# Nanobody design against a cyprinid pyrin domain-containing protein

The target is a pyrin domain-containing protein from Cyprinidae, the carp family, and the sequence used may be only one domain of it. The starting nanobody sits on a patch formed by a loop and neighbouring helices, with acidic side chains around a nonpolar centre. All structures and effects on binding described here come from computational prediction and have not been measured.

Target sequence: MASVKRLLYDTLDDLEEGKLKRFKSFLREDGPIPASVLGKADATDTVDQMLDCLGPESAVKITLDILKKMNQNQLAKCLEDKHTEVVLSFGSEKKHTEGNPVADIGLRLPLYS

Starting nanobody: QVQLQESGGGLVQAGGSLRLSCAASGSISYFGIMGWYRQAPGKLRELVAAIRYSGSAEYADSVKGRFTISRDNAKNTVYLQMNSLKAEDTAVYYCNAKAYVGYTFENYWGQGTQVTVSS

Modelled complex:
């Protein structure tokens, strides 16, 4: 959680001015975060809302998808690589990984159904 | 497949309590917002309570102070503790869970559990 939060903060902070507005507009489409909350949210607020509403795995997945839609492919690749490193450094043990999903290492597809 | 299975409904006297549970199973491991809706005969379905991944909750005004929603993210399970039940709480209660799947936000619904509050 803390490592994912920092990765997402760094990722959204690397967006040029104006691109955060575009990111938020994609995030607003049919999503659970109210438009009034997103309207004045800065990058930090946006990450906090994604994590609060959706949890860390969905927040990373949505961020990657939106960045790719915005042609921010290098930033998406960078986030994906760093998230994979976080997963590998923590992921083999956890108690249960059986009671919780195993963290994704690019082997999990967006098709969760 | 994703399945939401509600349990804990039944018949109870006014003033009594029930605890509903809803466990999510199947191919989706990560649900964001989960919640409970209810529908009484002849009425529209209405939100009762919703809970974010973080545990932050919202309640319909008619149940504030009497109902408590909670969740266990490890088990993909959401609960509704219903206290001080009134005849007006009689309805079918439906579990809802939202997930981001296939580049869209999807809603999943349980089959419903009947709660009947007798005067």
């Amino acid at each position: 959680m803390a490592s994912v939060k920092r990765l997402l903060y760094d990722t959204l902070d690397d967006l040029e001015e104006g691109k955060l507005k575009r990111f938020k507009s994609f995030l607003r489409e049919d999503g659970p975060i109210p438009a009034s909350v997103l309207g004045k949210a800065d990058a930090t607020d946006t990450v906090d809302q994604m994590l609060d509403c959706l949890g860390p795995e969905s927040a990373v997945k949505i961020t990657l998808d939106i960045l790719k839609k915005m042609n921010q492919n290098q930033l998406a690749k960078c986030l994906e690589d760093k998230h994979t490193e976080v997963v590998l450094s923590f992921g083999s043990e956890k108690k249960h990984t059986e009671g919780n999903p195993v963290a994704d290492i690019g082997l999990r597809l967006p098709l969760y159904s | 497949q994703v399945q939401l299975q509600e349990s804990g409904g039944g018949l109870v006297q006014a003033g009594g309590s029930l605890r509903l549970s809803c466990a999510a199973s199947g191919s989706i491991s990560y649900f964001g917002i989960m919640g409970w809706y209810r529908q009484a005969p002849g009425k529209l379905r209405e939100l009762v309570a919703a809970i974010r991944y973080s545990g932050s909750a919202e309640y319909a005004d008619s149940v504030k102070g009497r109902f408590t929603i909670s969740r266990d993210n490890a088990k993909n399970t959401v609960y509704l503790q219903m206290n001080s039940l009134k005849a007006e709480d009689t309805a079918v209660y439906y579990c809802n869970a939202k997930a981001y799947v296939g580049y869209t936000f999807e809603n999943y619904w349980g089959q419903g559990t009947q709660v009947t509050v007798s005067s």

Numbering is sequential along each chain and follows no antibody scheme. Target residues are always marked as such, and all others belong to the binder. At the start, CDR1 touches target Pro32 and Glu57, CDR2 runs along target Asp52 to Pro56, and CDR3 spans the target's Asp30 to Pro32 loop and its helical Ile62 and Asp65. Each variant is made from and compared with the baseline, the best design up to that point.

Variant 1. Tyr53His changes a CDR2 residue that lies against target Leu54, Gly55 and Pro56 and shares a main-chain hydrogen bond with target Asp52. The substitution is predicted to weaken binding and is dropped. Histidine still reaches target Leu54 and Gly55 but loses the proline contact and the hydrogen bond. The smaller, more polar ring probably covers this surface less well.

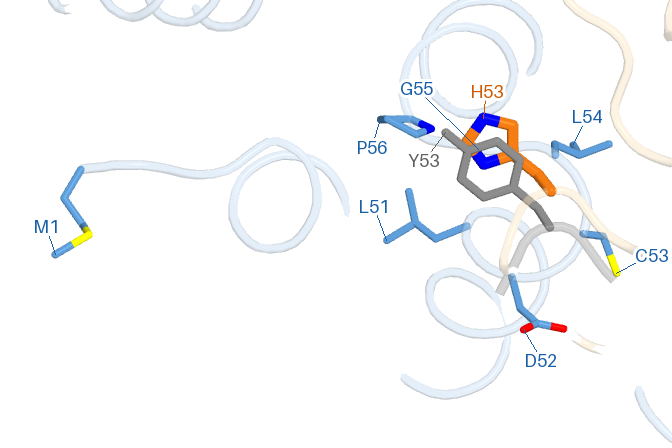
Tyr53His beside target Asp52 and Leu54 to Pro56, with the old side chain in gray, the new one in orange and target residues in blue. These views use one predicted model apiece and draw its polar contacts as dashes; only those that persist from model to model count as bonds in the text.

Variant 2. Phe105Ile replaces the CDR3 ring that bridges the target's Asp30 to Pro32 loop and target Leu54 and Ile62. This is expected to hurt, so phenylalanine stays. The binder shifts, and isoleucine touches only the loop. Being hydrophobic is apparently not enough without the reach to meet the target's leucine and isoleucine.

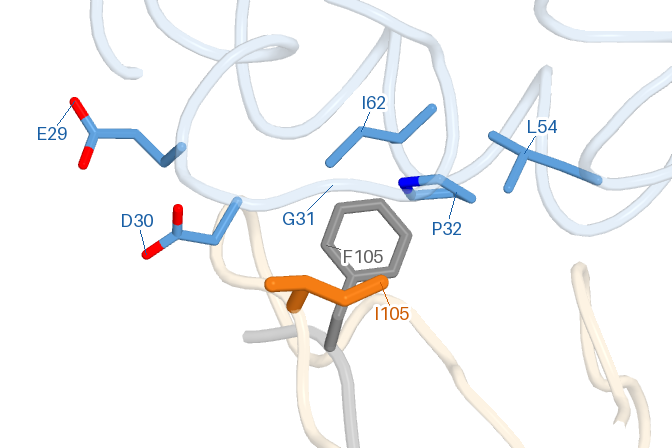
Phe105Ile with target Asp30 to Pro32, Leu54 and Ile62.

Variant 3. Phe31Tyr + Ser54Gly alters a CDR1 residue that grazes target Leu54 and a CDR2 serine that hydrogen bonds to target Asp52 through both main chain and side chain. The pair is predicted to weaken binding greatly and is discarded. No reliable binding mode emerges. Glycine may loosen CDR2, or the added hydroxyl may fit poorly, but the effects cannot be separated.

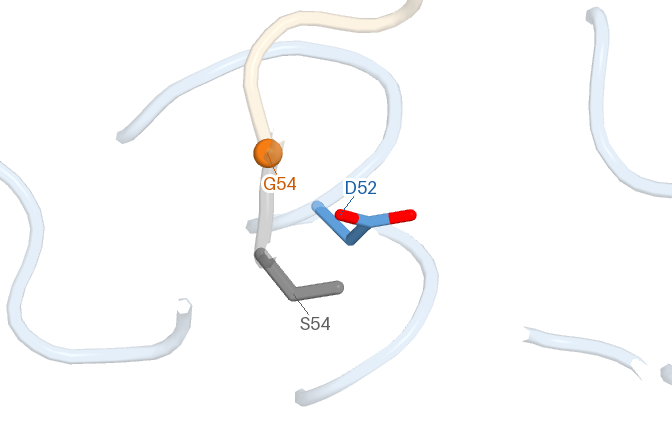
Ser54Gly next to target Asp52.

Variant 4. Tyr100Phe removes the hydroxyl from a CDR3 residue that rests on target Ile62 and Asp65 and hydrogen bonds to the latter. Predicted binding is essentially unchanged, and the baseline stands. In a shifted pose, the ring meets target Ile62 and Ile66, Phe105 gains target Leu27, and Tyr30 trades target Glu57 for target Ser58 and Lys61. The new packing may offset the lost hydrogen bond.

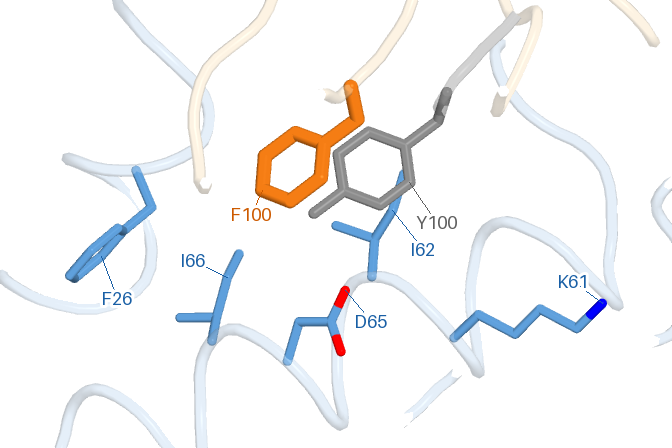
Tyr100Phe among target Lys61, Ile62, Asp65 and Ile66.

Variant 5. Ser54Thr + Tyr100Phe adds a methyl group to the serine bonded to target Asp52 and again changes the tyrosine on target Ile62 and Asp65. The combination is expected to hurt and is not kept. Thr54 preserves the serine's contacts, and Phe100 packs as in variant 4. As the binder moves, Phe105 exchanges target Asp30 for target Leu27, and Lys98 meets target Gly31 and Pro32. Since Tyr100Phe alone is neutral, threonine is the likelier cause, perhaps through its branched shape.

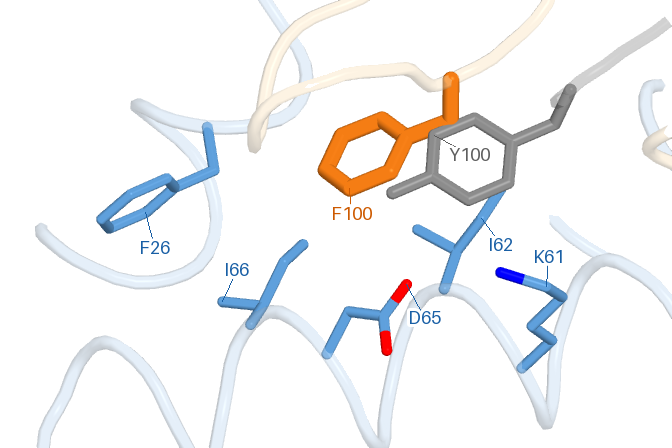
Tyr100Phe, as part of the double substitution, near target Ile62, Asp65 and Ile66.

Variant 6. Gly32Ser adds a side chain at a CDR1 position that only brushes target Cys53 and Leu54. It is predicted to strengthen binding and becomes the baseline. Ser32 rests on target Leu54, and Lys98 gains contact with target Pro32. A small side chain plausibly fills a gap or steadies the loop in this design.

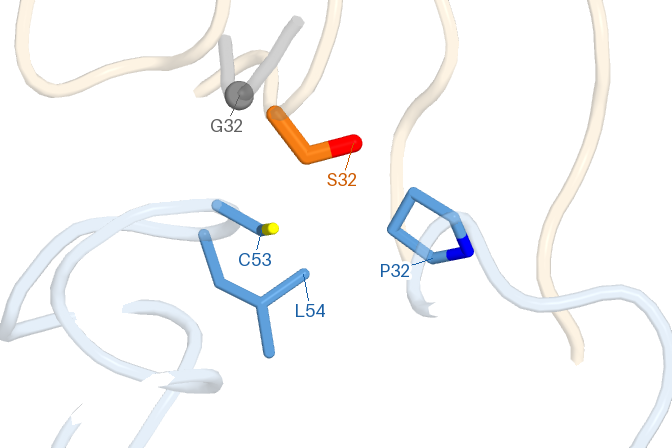
Gly32Ser with target Pro32, Cys53 and Leu54.

Variant 7. Ser32Trp + Tyr53His changes the serine on target Leu54 and the tyrosine along target Asp52 to Pro56. This is expected to hurt badly, and the baseline is retained. The binder has no dependable placement. Histidine is already unfavourable alone, and the larger loss here suggests that tryptophan also crowds position 32.

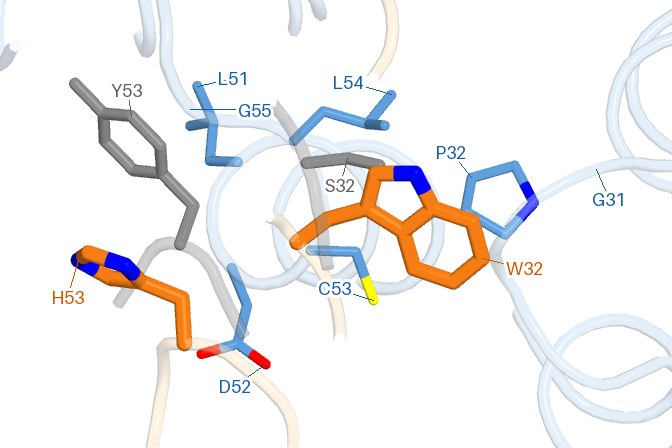
Ser32Trp + Tyr53His near target Gly31, Pro32 and Leu51 to Gly55.

Variant 8. Ser27Val + Ser32Asn replaces a CDR1 serine with no lasting target contact and the serine against target Leu54. Binding is predicted to weaken sharply, so neither is adopted. Val27 stays clear of the target, while Asn32 keeps the packing and hydrogen bonds to target Ser58 and the backbone of target Leu54. The pose shifts, bringing Ile33 onto target Cys53. These added contacts do not explain the loss, and either substitution could be responsible.

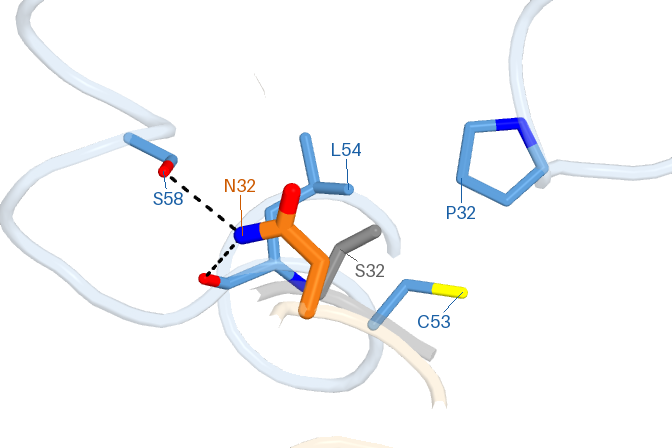
Ser32Asn with target Pro32, Cys53, Leu54 and Ser58.

Variant 9. Ser56Asn + Lys98Gln changes a CDR2 serine at the fringe of target Asp52 and a CDR3 lysine lying on target Pro32. The pair is expected to help, and both are carried forward. Asn56 hydrogen bonds to target Asp52 and touches target Val102, while Gln98 keeps the proline contact. In the new pose the binder engages the target's C-terminal tail, with Ile33 on target Leu107, and Ala50 and framework Leu47 on target Leu109. This wider nonpolar interface may explain the gain, though neither substitution can be credited alone.

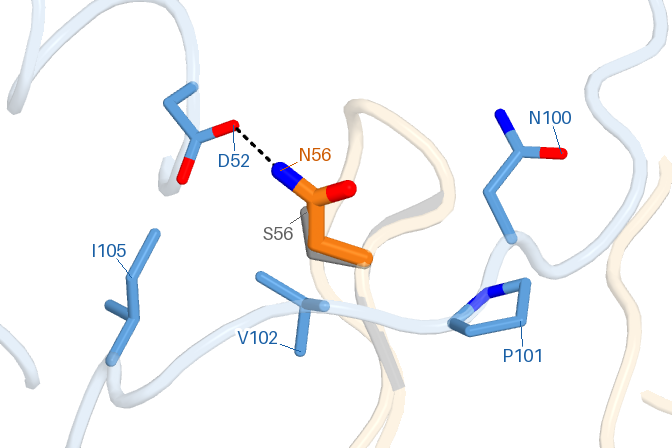
Ser56Asn near target Asp52, Val102 and Ile105, with the old binder laid onto the new pose.

Variant 10. Tyr30Asn + Tyr53Glu replaces Tyr30, which now touches target Glu57 and Lys94 and hydrogen bonds to target Ser92, and Tyr53, still along target Asp52 to Pro56. A large loss of binding is predicted, and both tyrosines stay. The complex cannot be modelled with confidence. Removing both rings probably costs packing, and glutamate may also be repelled by the nearby acidic target residues.

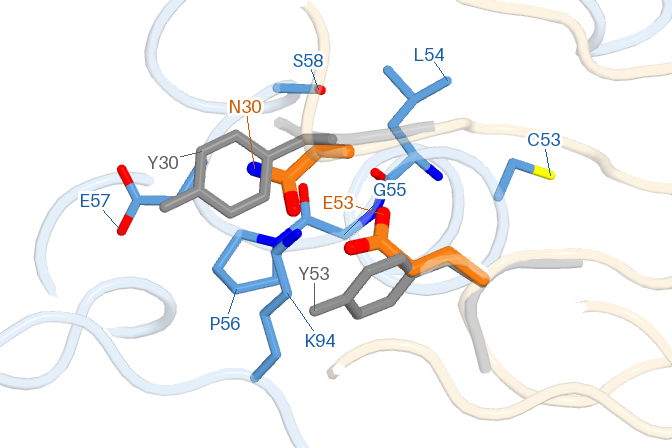
Tyr30Asn + Tyr53Glu near target Cys53 to Ser58 and Lys94, with the variant laid onto the earlier design's pose.

Variant 11. Arg52Thr + Asn56Arg moves an arginine within CDR2. Arg52 forms a salt bridge with target Asp52, contacts target Cys53, Ile105 and Leu107, and hydrogen bonds to the backbone of target Ile105 and Gly106; Asn56 meets target Asp52 and Val102. The exchange is predicted to strengthen binding and gives the new baseline. Thr52 hydrogen bonds to both the side chain and backbone of target Asp52 and still touches target Cys53 and Leu107. Arg56 forms salt bridges with target Asp52 and Asp104 and bonds to the backbone of target Ile105, while Ser54 gives up a bond to the target Asp52 backbone. The substitutions likely cooperate, with threonine fitting close to the helix and arginine linking helix and tail.

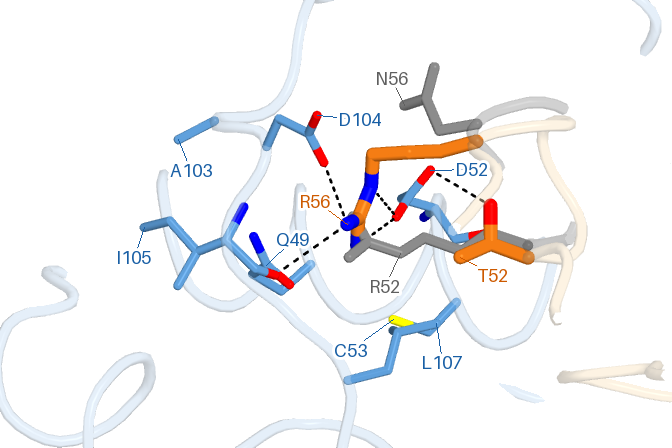
Arg52Thr + Asn56Arg among target Asp52, Cys53, Asp104, Ile105 and Leu107.

Variant 12. Tyr30Arg + Ser54Ala changes the tyrosine against target Glu57 and the serine bonded to target Asp52. Little difference in binding is expected, so the baseline stands. Arg30 forms a salt bridge with target Glu57, and Ala54 keeps the main-chain bond and packing but loses the side-chain bond. Either both changes are minor or they cancel.

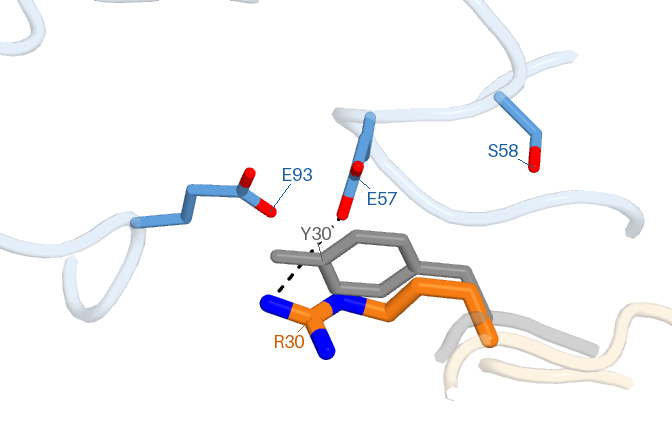
Tyr30Arg with target Glu57, Ser58 and Glu93.

Variant 13. Ser32Gly + Ile33Val trims the serine on target Leu54 and the isoleucine on target Pro32, Cys53 and Leu107. The predicted effect is neutral, and neither is kept. Gly32 makes only glancing contact, while Val33 holds target Pro32 and Leu107 and forms a main-chain hydrogen bond with target Cys53. That bond may compensate for lost packing, or the serine may matter less now that the tail is engaged.

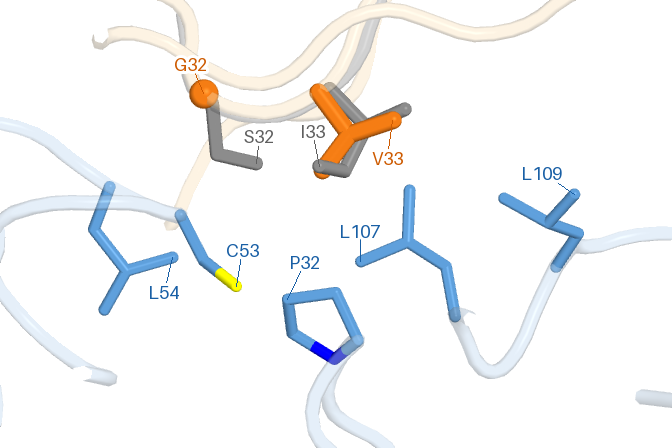
Ser32Gly + Ile33Val with target Pro32, Cys53, Leu54 and Leu107.

Variant 14. Tyr103Phe takes the hydroxyl off a CDR3 ring resting on target Asp65. It is expected neither to help nor to hurt, and tyrosine remains. Phenylalanine keeps that contact and also reaches target Lys69, suggesting that the hydroxyl contributes little.

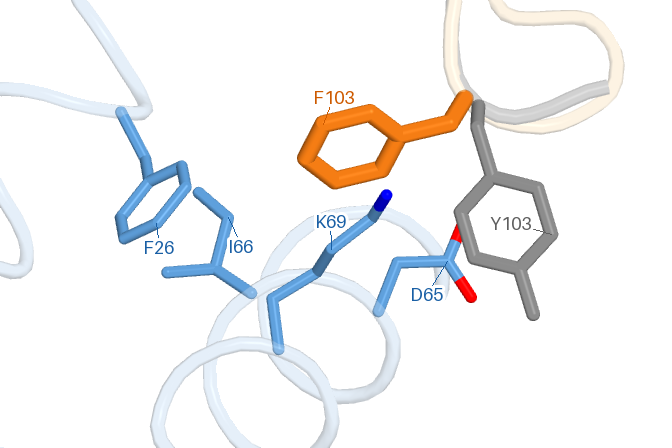
Tyr103Phe beside target Asp65 and Lys69.

Variant 15. Thr52Lys replaces the threonine that hydrogen bonds to target Asp52 and touches target Cys53 and Leu107. This is predicted to weaken binding, so threonine stays. Lysine gains a salt bridge with target Asp52 and contact with target Ile105 but loses threonine's hydrogen bonds. Elsewhere, Tyr53 gains a main-chain bond to target Cys53, and Thr104 loses its bond to target Asp30. With Arg56 already paired to target Asp52, another long cation probably adds less than the compact hydroxyl does.

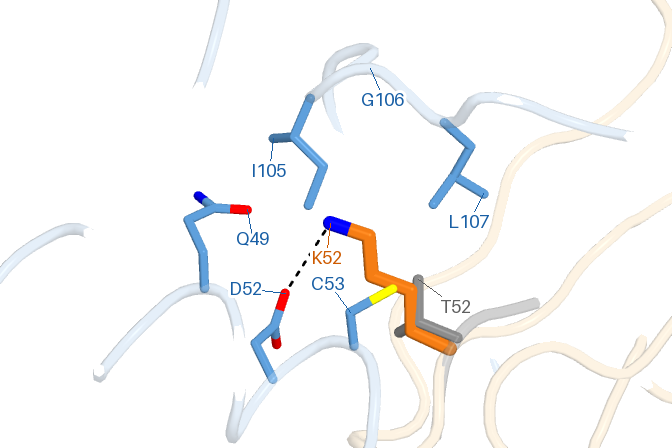
Thr52Lys among target Asp52, Cys53 and Ile105 to Leu107.

Variant 16. Asn96Arg + Asn107Lys changes CDR3 asparagines that respectively graze and rest on target Pro110. The pair is expected to hurt and is set aside. Arg96 finds no stable partner, and Lys107 only skims target Asp30. The pose shifts, parting Ile33 from target Leu107 and Leu47 from target Leu109, and breaking the hydrogen bond between framework Tyr37 and the target Pro110 backbone. One or both long, charged side chains may displace the tail.

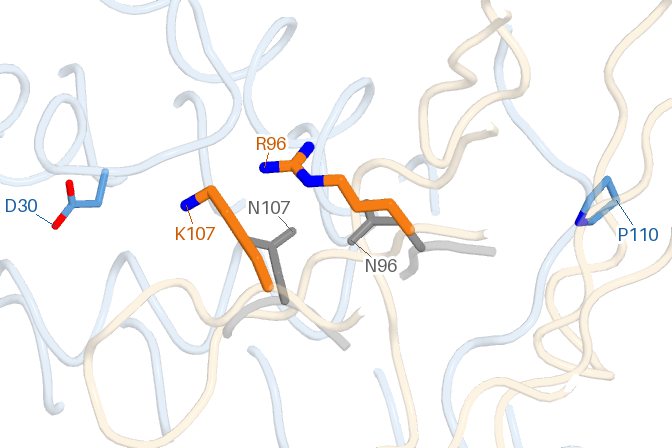
Asn96Arg + Asn107Lys with target Asp30 and Pro110.

Variant 17. Ser54Tyr + Tyr100His alters the serine on target Asp52 and the tyrosine that covers target Lys61, Ile62 and Asp65 and hydrogen bonds to the last. Together they are predicted to weaken binding severely and are discarded. No convincing pose is found. Tyrosine may be too bulky at 54, histidine may pack poorly at 100, or both.

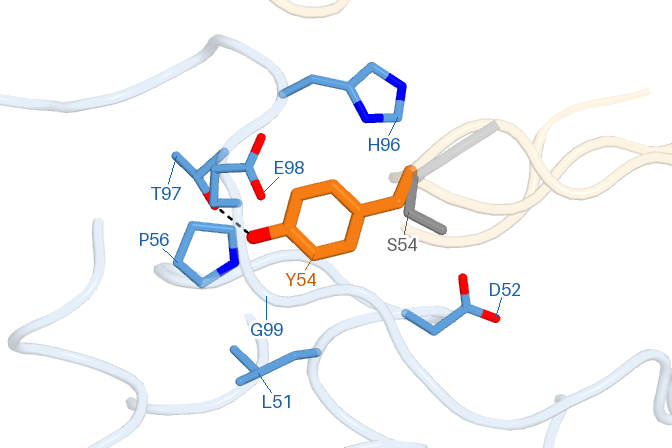
Ser54Tyr near target Leu51, Asp52, Pro56 and His96 to Gly99.

Variant 18. Tyr53Gln + Tyr100His replaces the tyrosines lying along target Asp52 to Pro56 and on target Lys61, Ile62 and Asp65. This is expected to hurt greatly, leaving the baseline in place. The binder's position is again uncertain. Smaller, more polar residues probably give up packing at both sites, although their shares are unknown.

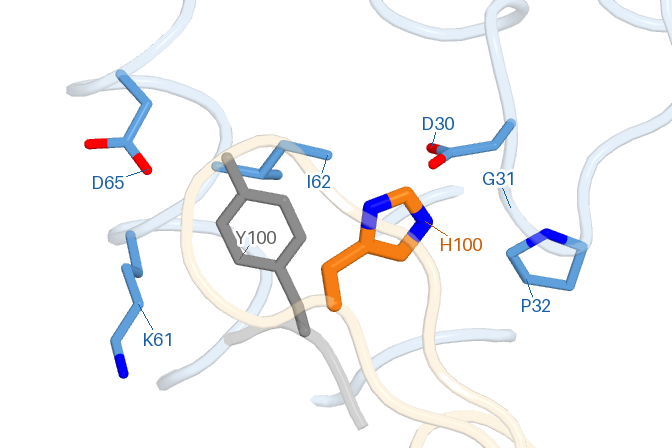
Tyr100His near target Lys61, Ile62 and Asp65, with the variant laid onto the earlier design's pose.

The best design overall is variant 11, which differs from the start by Gly32Ser + Arg52Thr + Ser56Arg + Lys98Gln. It is predicted to bind far more strongly than the starting nanobody, and its interface is modelled with confidence.

Final nanobody: QVQLQESGGGLVQAGGSLRLSCAASGSISYFSIMGWYRQAPGKLRELVAAITYSGRAEYADSVKGRFTISRDNAKNTVYLQMNSLKAEDTAVYYCNAQAYVGYTFENYWGQGTQVTVSS

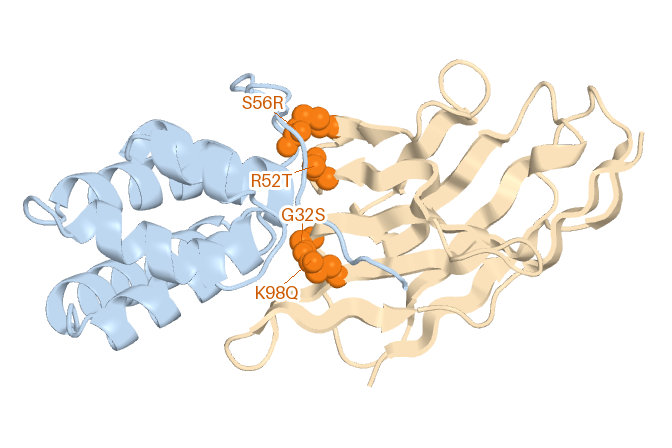
The whole final complex, with the target in pale blue, the binder in pale orange and the side chains that differ from the start as orange spheres.

The predictions favour a CDR2 built around target Asp52, with compact, hydrogen-bonding Thr52, a small residue such as serine or alanine at 54, and Arg56 reaching across to target Asp104. They favour large aromatic rings at Tyr53, over target Leu54 to Pro56, and at Phe105, between the target's Asp30 to Pro32 loop and Ile62. Positions 100 and 103 accept tyrosine or phenylalanine, and position 32 suits a small residue. The best design also holds target Leu107, Leu109 and Pro110 in the tail, using nonpolar Ile33, Leu47 and Ala50 together with Tyr37, Asn107 and Trp109.

The predictions disfavour histidine at 53, isoleucine at 105 and lysine at 52 alongside Arg56. On the less direct evidence of paired substitutions, they also argue against glutamate or glutamine at 53, histidine at 100, larger residues at 32 or 54, and long cations at 96 and 107. An added salt bridge or hydrogen bond does not by itself ensure stronger predicted binding on this acidic surface.